# Mutating a nanobody against an ExbD/TolR family protein

The nanobody covered a helix, a neighbouring strand and the adjoining loops of its target, an ExbD/TolR family protein from Burkholderiales. Its CDR1, CDR2 and framework gathered around the helix, while CDR3 reached along the strand.

Target sequence: PKANGAPTQTPKQPLRLGLDAEGTLYLGDERITAEELATRAAAAAKTDPTTEVQLRADVKVPYGRVAELIGQLQAAGLSRIGFITSTAAPSR

Starting nanobody: EVQLVESGGGLVQPGGSLRLSCAASGVTIRNNIMGWFRQAPGKGREFVATHDTILGIDRTNYADSVKGRFTISRDNAGNSVYLQMNSLRAEDTAVYYCLFLDINLGSINGVKMYWGQGTQVTVSS

All structures and binding effects described here were predicted by computer, and none was measured. Numbering runs sequentially along each chain rather than following an antibody scheme. Every mutation was in the binder, and each design was compared with the parent sequence, the best found up to that point.

## Asn32 to Ser and Leu105 to Ile

Asn32 in CDR1 had no lasting target contact, while Leu105 in CDR3 rested on target Thr85. Against the parent sequence, this design ranked lower for predicted binding. It could not be placed reliably on the target, leaving the cause unclear.

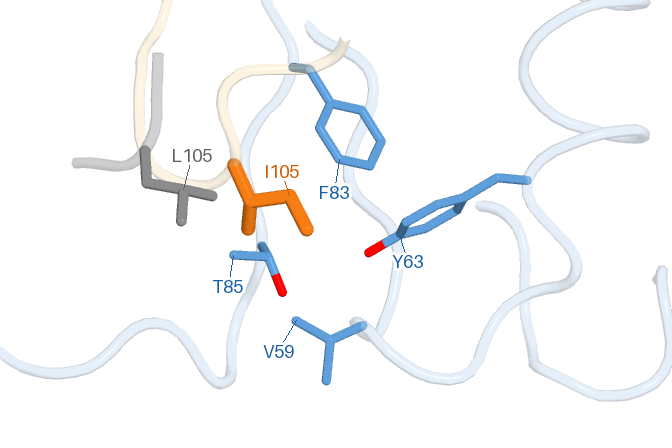
Leu105 to Ile near target Val59, Tyr63, Phe83 and Thr85, with the old side chain gray, the new one orange and target residues blue. Dashes in these pictures mark polar contacts in a single prediction; some don't hold up in repeat predictions, and the text doesn't count them.

## Leu105 to Ile and Ile108 to Pro

Leu105 lay against target Thr85, and Ile108, also in CDR3, grazed target Glu52 and Ile84. Predicted binding held about level, and the parent sequence stayed. Ile105 touched target Phe83 and Thr85, while Pro108 brushed target Glu52 and Gly82, apparently for little net benefit.

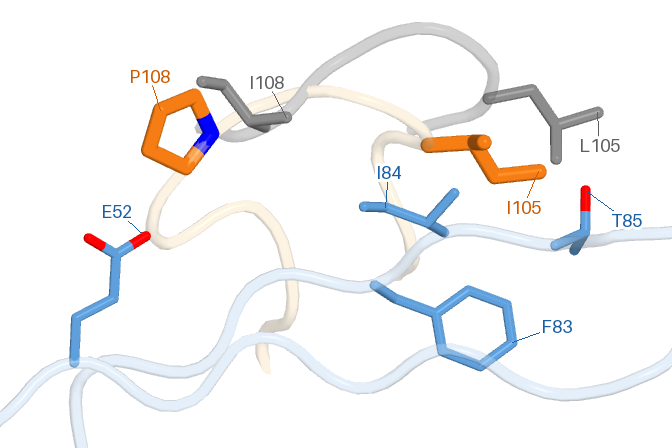
Leu105 to Ile and Ile108 to Pro, with target Glu52, Phe83, Ile84 and Thr85.

## Ile33 to Arg and Met113 to Asn

Ile33 in CDR1 touched target Tyr63, and Met113 in CDR3 met target Ile70 and Gln74. The direction of predicted binding was downward. No dependable complex emerged, possibly because polar side chains suited these largely hydrophobic sites poorly.

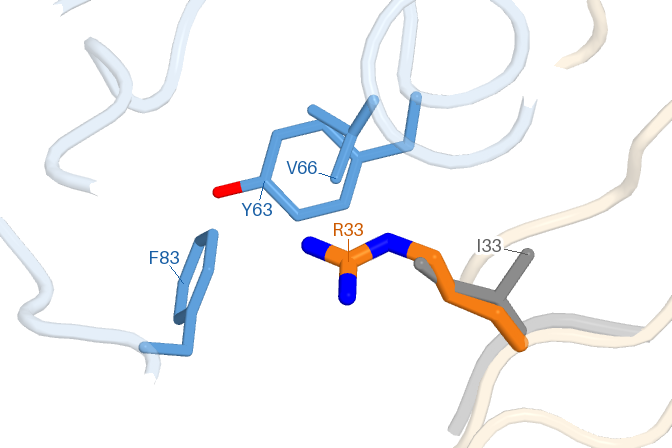
Ile33 to Arg, overlaid on the earlier pose beside target Tyr63, Val66 and Phe83.

## Arg59 to Phe and Ile103 to Val

Arg59 in CDR2 hydrogen-bonded to the target backbone at Val59, Lys60 and Val61, and Ile103 in CDR3 touched target Phe83. The design lost to the parent sequence on predicted affinity. Its placement was uncertain, but a phenyl ring cannot donate arginine's hydrogen bonds, which may have contributed.

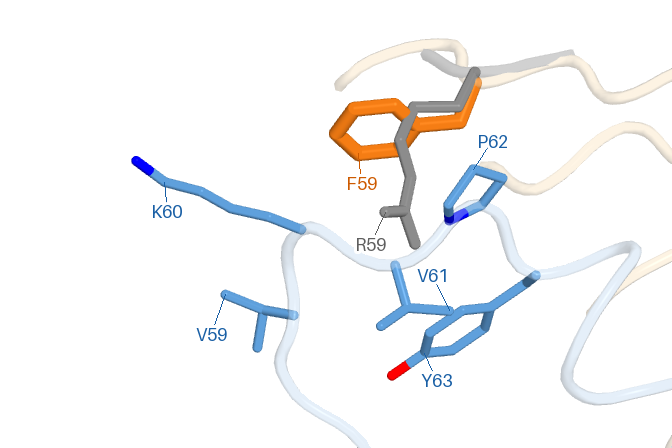
Arg59 to Phe, overlaid on the earlier pose beside target Val59 through Tyr63.

## Ile54 to Val and Leu101 to Pro

Ile54 in CDR2 leaned on target Tyr63, and Leu101 in CDR3 on target Ile70. According to the model, these mutations likely diminished binding. No reliable arrangement was found; valine may have offered too little surface, or proline may have distorted CDR3.

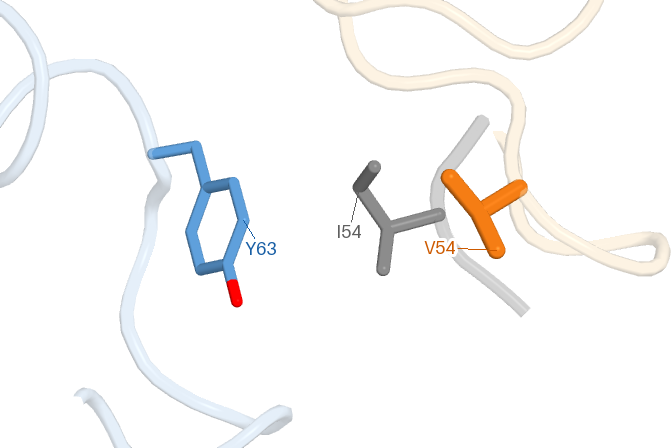
Ile54 to Val, overlaid on the earlier pose beside target Tyr63.

## Asp52 to Ala

Asp52 in CDR2 sat against target Tyr63. With alanine there, predicted binding rose sharply, and this design became the parent sequence.

Ala52 kept the contact, probably without the cost of stripping water from a carboxylate beside an aromatic ring. Binder Asn61 gained a hydrogen bond to the backbone of target Tyr63, and binder Asn109 reached target Arg80, although binder Arg59 lost its bond to target Val61.

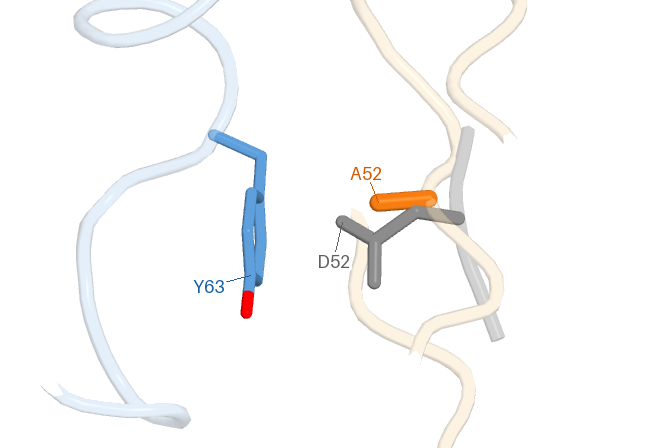
Asp52 to Ala beside target Tyr63.

## Thr53 to Ile and Leu105 to Met

Thr53 in CDR2 had no persistent target contact, while Leu105 now touched target Phe83 and Thr85. The design ranked higher for predicted binding, and both mutations were carried forward. Ile53 found no steady partner, but Met105 spanned target Phe83, Ile84 and Thr85. Flexible methionine may have fitted the strand better, though neither mutation was tested alone.

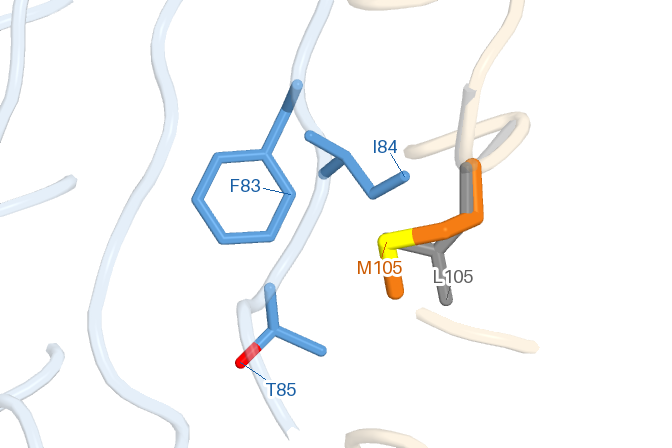
Leu105 to Met with target Phe83, Ile84 and Thr85.

## Ile103 to Thr and Gly106 to Ala

Both CDR3 residues engaged target Phe83, Ile103 by packing and Gly106 through a hydrogen bond between backbones. Computed binding worsened greatly. Thr103 kept its contact, but Ala106 disengaged, and binder Ile108 lost its backbone bond to target Gly82. The loop may have needed glycine's flexibility, or threonine may have been too polar.

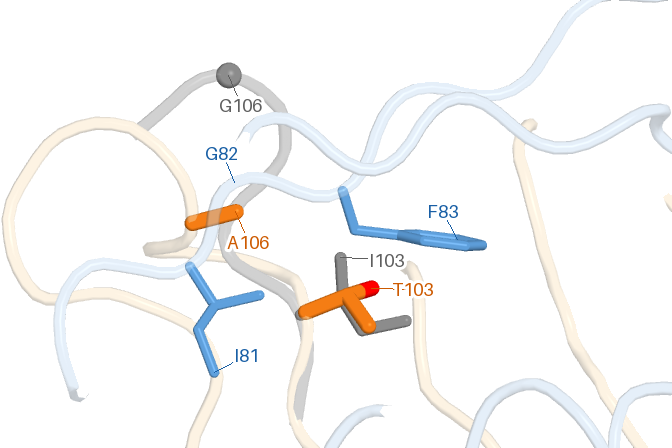
Gly106 to Ala and Ile103 to Thr near target Ile81, Gly82 and Phe83, with the old binder overlaid on the new pose.

## Leu99 to Gln and Gly110 to Ala

In CDR3, Leu99 grazed target Ala67, and Gly110 shared a backbone hydrogen bond with target Ile81. Predicted binding moved steeply downward. Both new residues made only faint contacts, and backbone bonds from binder positions 106, 108 and 110 disappeared, suggesting that the loop had loosened from the strand.

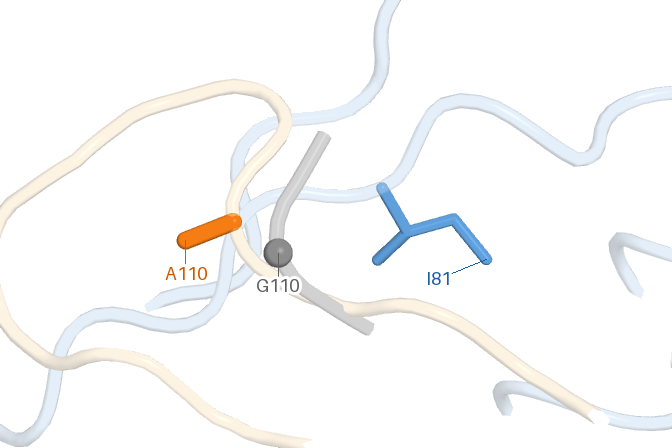
Gly110 to Ala beside target Ile81.

## Ile108 to Asn

Ile108 touched target Glu52 and bonded through its backbone to target Gly82. The mutant lost on predicted affinity. Asn108 hydrogen-bonded to target Glu52, but the backbone bonds to target Gly82 and Phe83 vanished. An exposed polar contact, competing with water, was probably poor compensation.

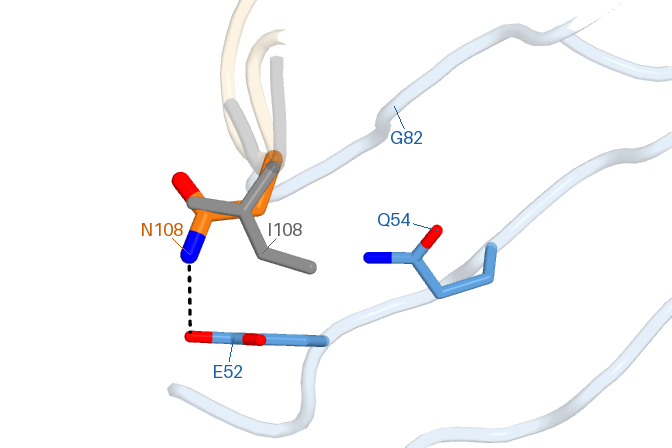
Ile108 to Asn with target Glu52, Gln54 and Gly82.

## Ser107 to Thr

Ser107 in CDR3 only skimmed target Gly82 and Phe83. The model suggested that this mutation likely had no effect on binding, and it was not kept. Thr107 brushed target Ile81 and Gly82, and its peripheral position seemed to tolerate the methyl group, although binder Ile108 lost its backbone bond.

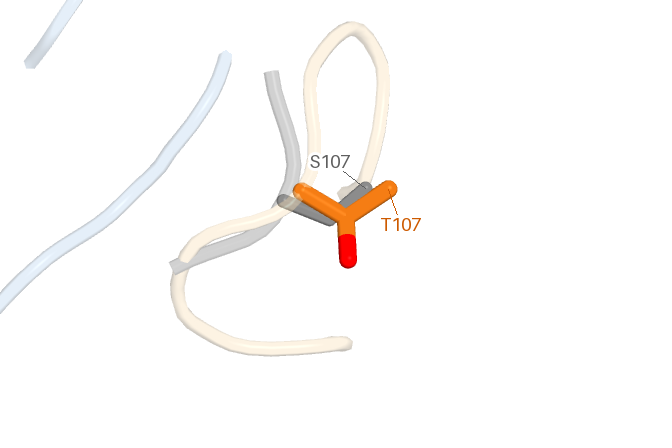
Ser107 to Thr, with no target residue near enough to be drawn.

## Thr50 to Asp

Thr50 in CDR2 lay against target Gly64 and hydrogen-bonded to its backbone. Predicted binding dropped sharply. Asp50 bonded to the backbone of target Tyr63 and Gly64, but binder Phe37 and Phe47 lost contact with target Ala67 and Glu68, respectively. Burying a charge and disturbing framework packing probably outweighed the added bond.

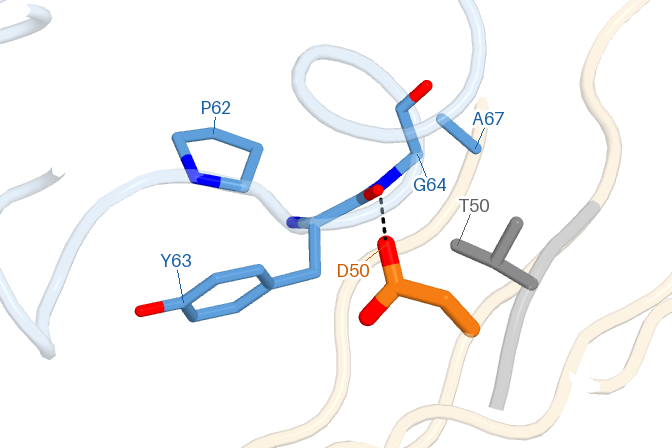
Thr50 to Asp with target Pro62, Tyr63, Gly64 and Ala67.

## Leu55 to Arg and Gly110 to Ala

Leu55 in CDR2 touched target Thr85, and Gly110 paired with the backbone of target Ile81. The design ranked far lower for predicted binding. Arg55 hydrogen-bonded to target Thr85, but Ala110 lost the pairing and binder Thr50 left target Gly64. Suspicion fell on Ala110, which had lost this bond before, though it was never tested alone.

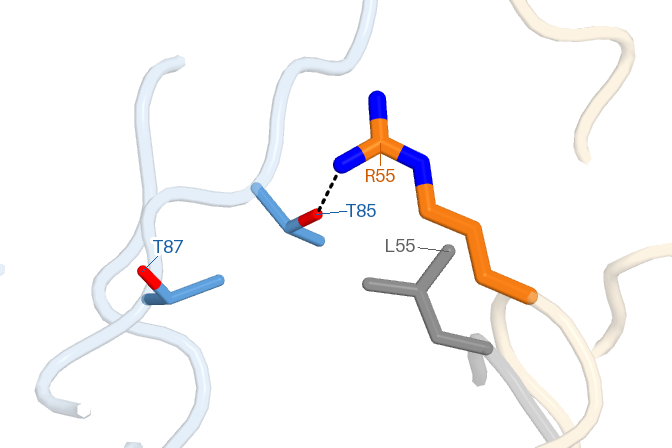
Leu55 to Arg with target Thr85 and Thr87.

## Leu101 to Phe

Leu101 nestled against Ala67 and Ile70 of the target helix. Modelled binding worsened markedly. Phe101 touched target Val66 and Ile70, while binder Gly106 lost its backbone bond and binder Thr50 its packing. The ring was probably too bulky to fit without shifting the interface.

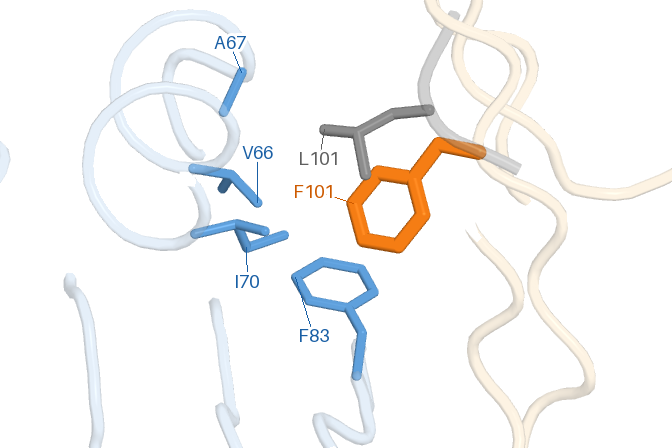
Leu101 to Phe with target Val66, Ala67, Ile70 and Phe83.

## Val111 to Tyr

Val111 in CDR3 bridged target Ile70 and target Ile81 through Phe83, with a backbone bond to Ile81. The predicted direction for binding was strongly downward. Tyr111 hydrogen-bonded to target Gln74 and the backbone of target Ser79 but gave up the original bond, suggesting that the site suited a compact side chain.

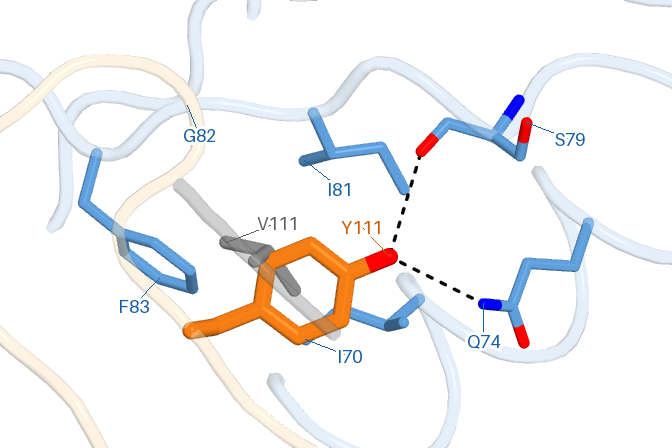
Val111 to Tyr with target Ile70, Gln74, Ser79 and Ile81 through Phe83.

## Ile54 to Phe

Ile54 rested on target Tyr63. The mutant lost heavily on predicted affinity. Phe54 reached target Phe83 as well, but binder Arg59 lost its packing against target Tyr63, and binder Gly106 its bond to target Phe83. The larger ring may have crowded its neighbours.

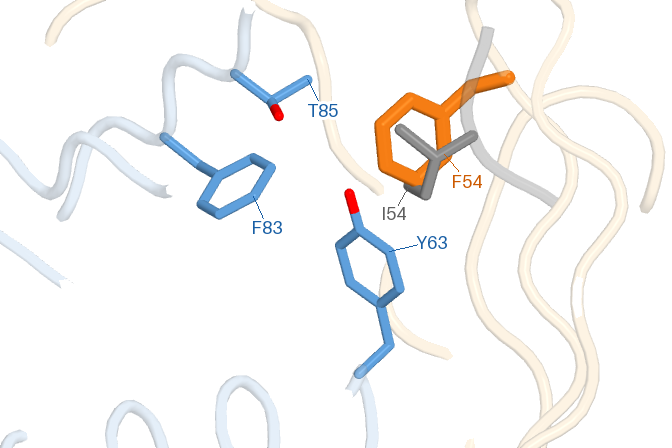
Ile54 to Phe with target Tyr63, Phe83 and Thr85.

## Met105 to Ala and Ile108 to Leu

Met105 covered target Phe83 through Thr85, and Ile108 engaged target Glu52 and Gly82. By the model's account, these mutations likely weakened binding a great deal. Ala105 made no lasting contact, Leu108 shifted to target Gln54, and backbone bonds from binder positions 108 and 110 disappeared. Lost packing and looser pairing could both have contributed.

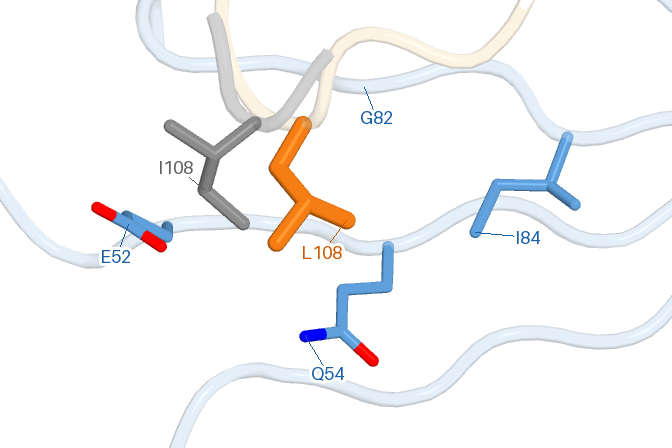
Ile108 to Leu with target Glu52, Gln54, Gly82 and Ile84.

## Leu99 to Val and Ile108 to Pro

Leu99 brushed target Ala67, while Ile108 touched target Glu52 and bonded to target Gly82. Predicted binding rose, and this design became the parent sequence.

Val99 had no steady target contact, Pro108 kept the backbone bond, and binder Met113 and Trp115 gained hydrogen bonds to target Gln74. Proline may have steadied the loop, but it had brought no gain alongside Leu105 to Ile, so Val99 or the intervening mutations may have mattered.

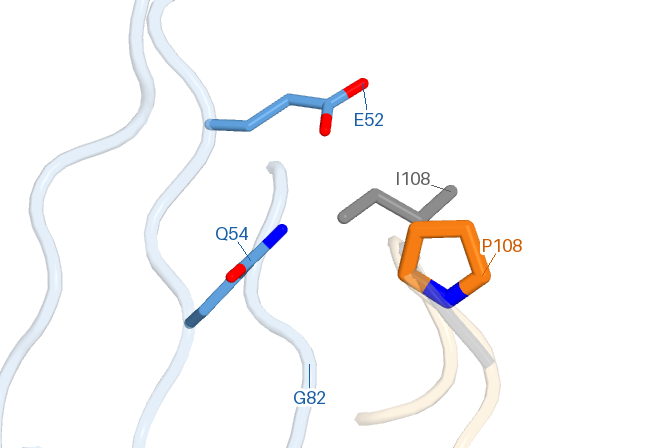
Ile108 to Pro with target Glu52, Gln54 and Gly82.

## Ser107 to Ala and Pro108 to Asp

Ser107 skimmed target Gly82 and Phe83, and Pro108 bonded to the backbone of target Gly82. The design ranked far below the parent sequence for predicted binding. Ala107 made only faint contacts, Asp108 disengaged, and binder Gly106 and Gly110 lost their backbone bonds. Added flexibility or repulsion from target Glu52 may have been responsible.

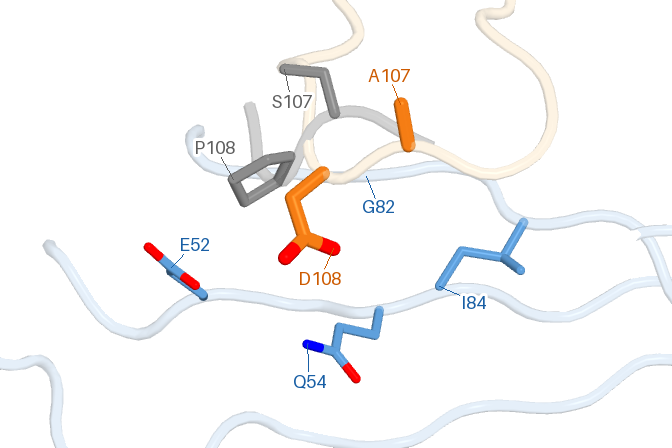
Pro108 to Asp and Ser107 to Ala with target Glu52, Gln54, Gly82 and Ile84.

## The final design

The best design combined Asp52 to Ala, Thr53 to Ile, Leu99 to Val, Leu105 to Met and Ile108 to Pro. It ranked far above the starting nanobody for predicted binding, and its interface was modelled with confidence.

Final sequence: EVQLVESGGGLVQPGGSLRLSCAASGVTIRNNIMGWFRQAPGKGREFVATHAIILGIDRTNYADSVKGRFTISRDNAGNSVYLQMNSLRAEDTAVYYCVFLDINMGSPNGVKMYWGQGTQVTVSS

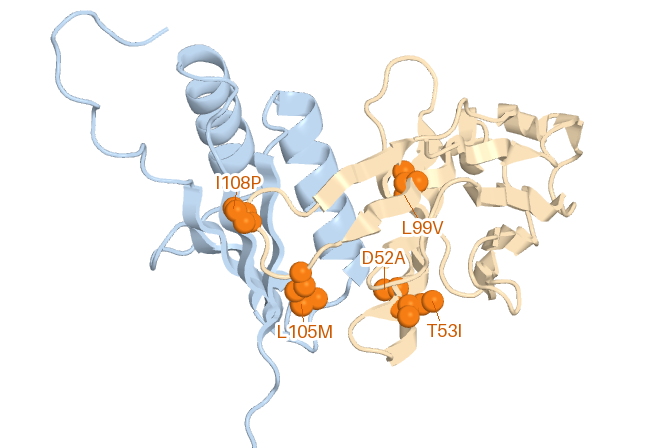
The final complex, with the target pale blue, the binder pale orange and side chains that differ from the start as orange spheres.

## What the target wanted from a binder

At the helix, the predictions favored modest nonpolar side chains around target Tyr63, namely binder Ile33, Ala52 and Ile54, with the clearest evidence for Ala52. Binder Thr50, Arg59 and Asn61 bonded to the nearby target backbone, while binder Phe37, Phe47, Leu101 and Met113 covered the helix face.

Along the strand, they favored backbone pairing of target Ile81 through Phe83 with binder Gly106, Pro108, Gly110 and Val111, supported by hydrophobic Ile103 and Met105. They argued against aspartate at binder positions 50 and 52, aromatic rings at 54, 101 and 111, and asparagine at 108. Paired mutations also cast doubt on aspartate at 108 and on replacing either glycine. New side-chain hydrogen bonds did not improve predicted binding when they came at the expense of backbone pairing or framework packing.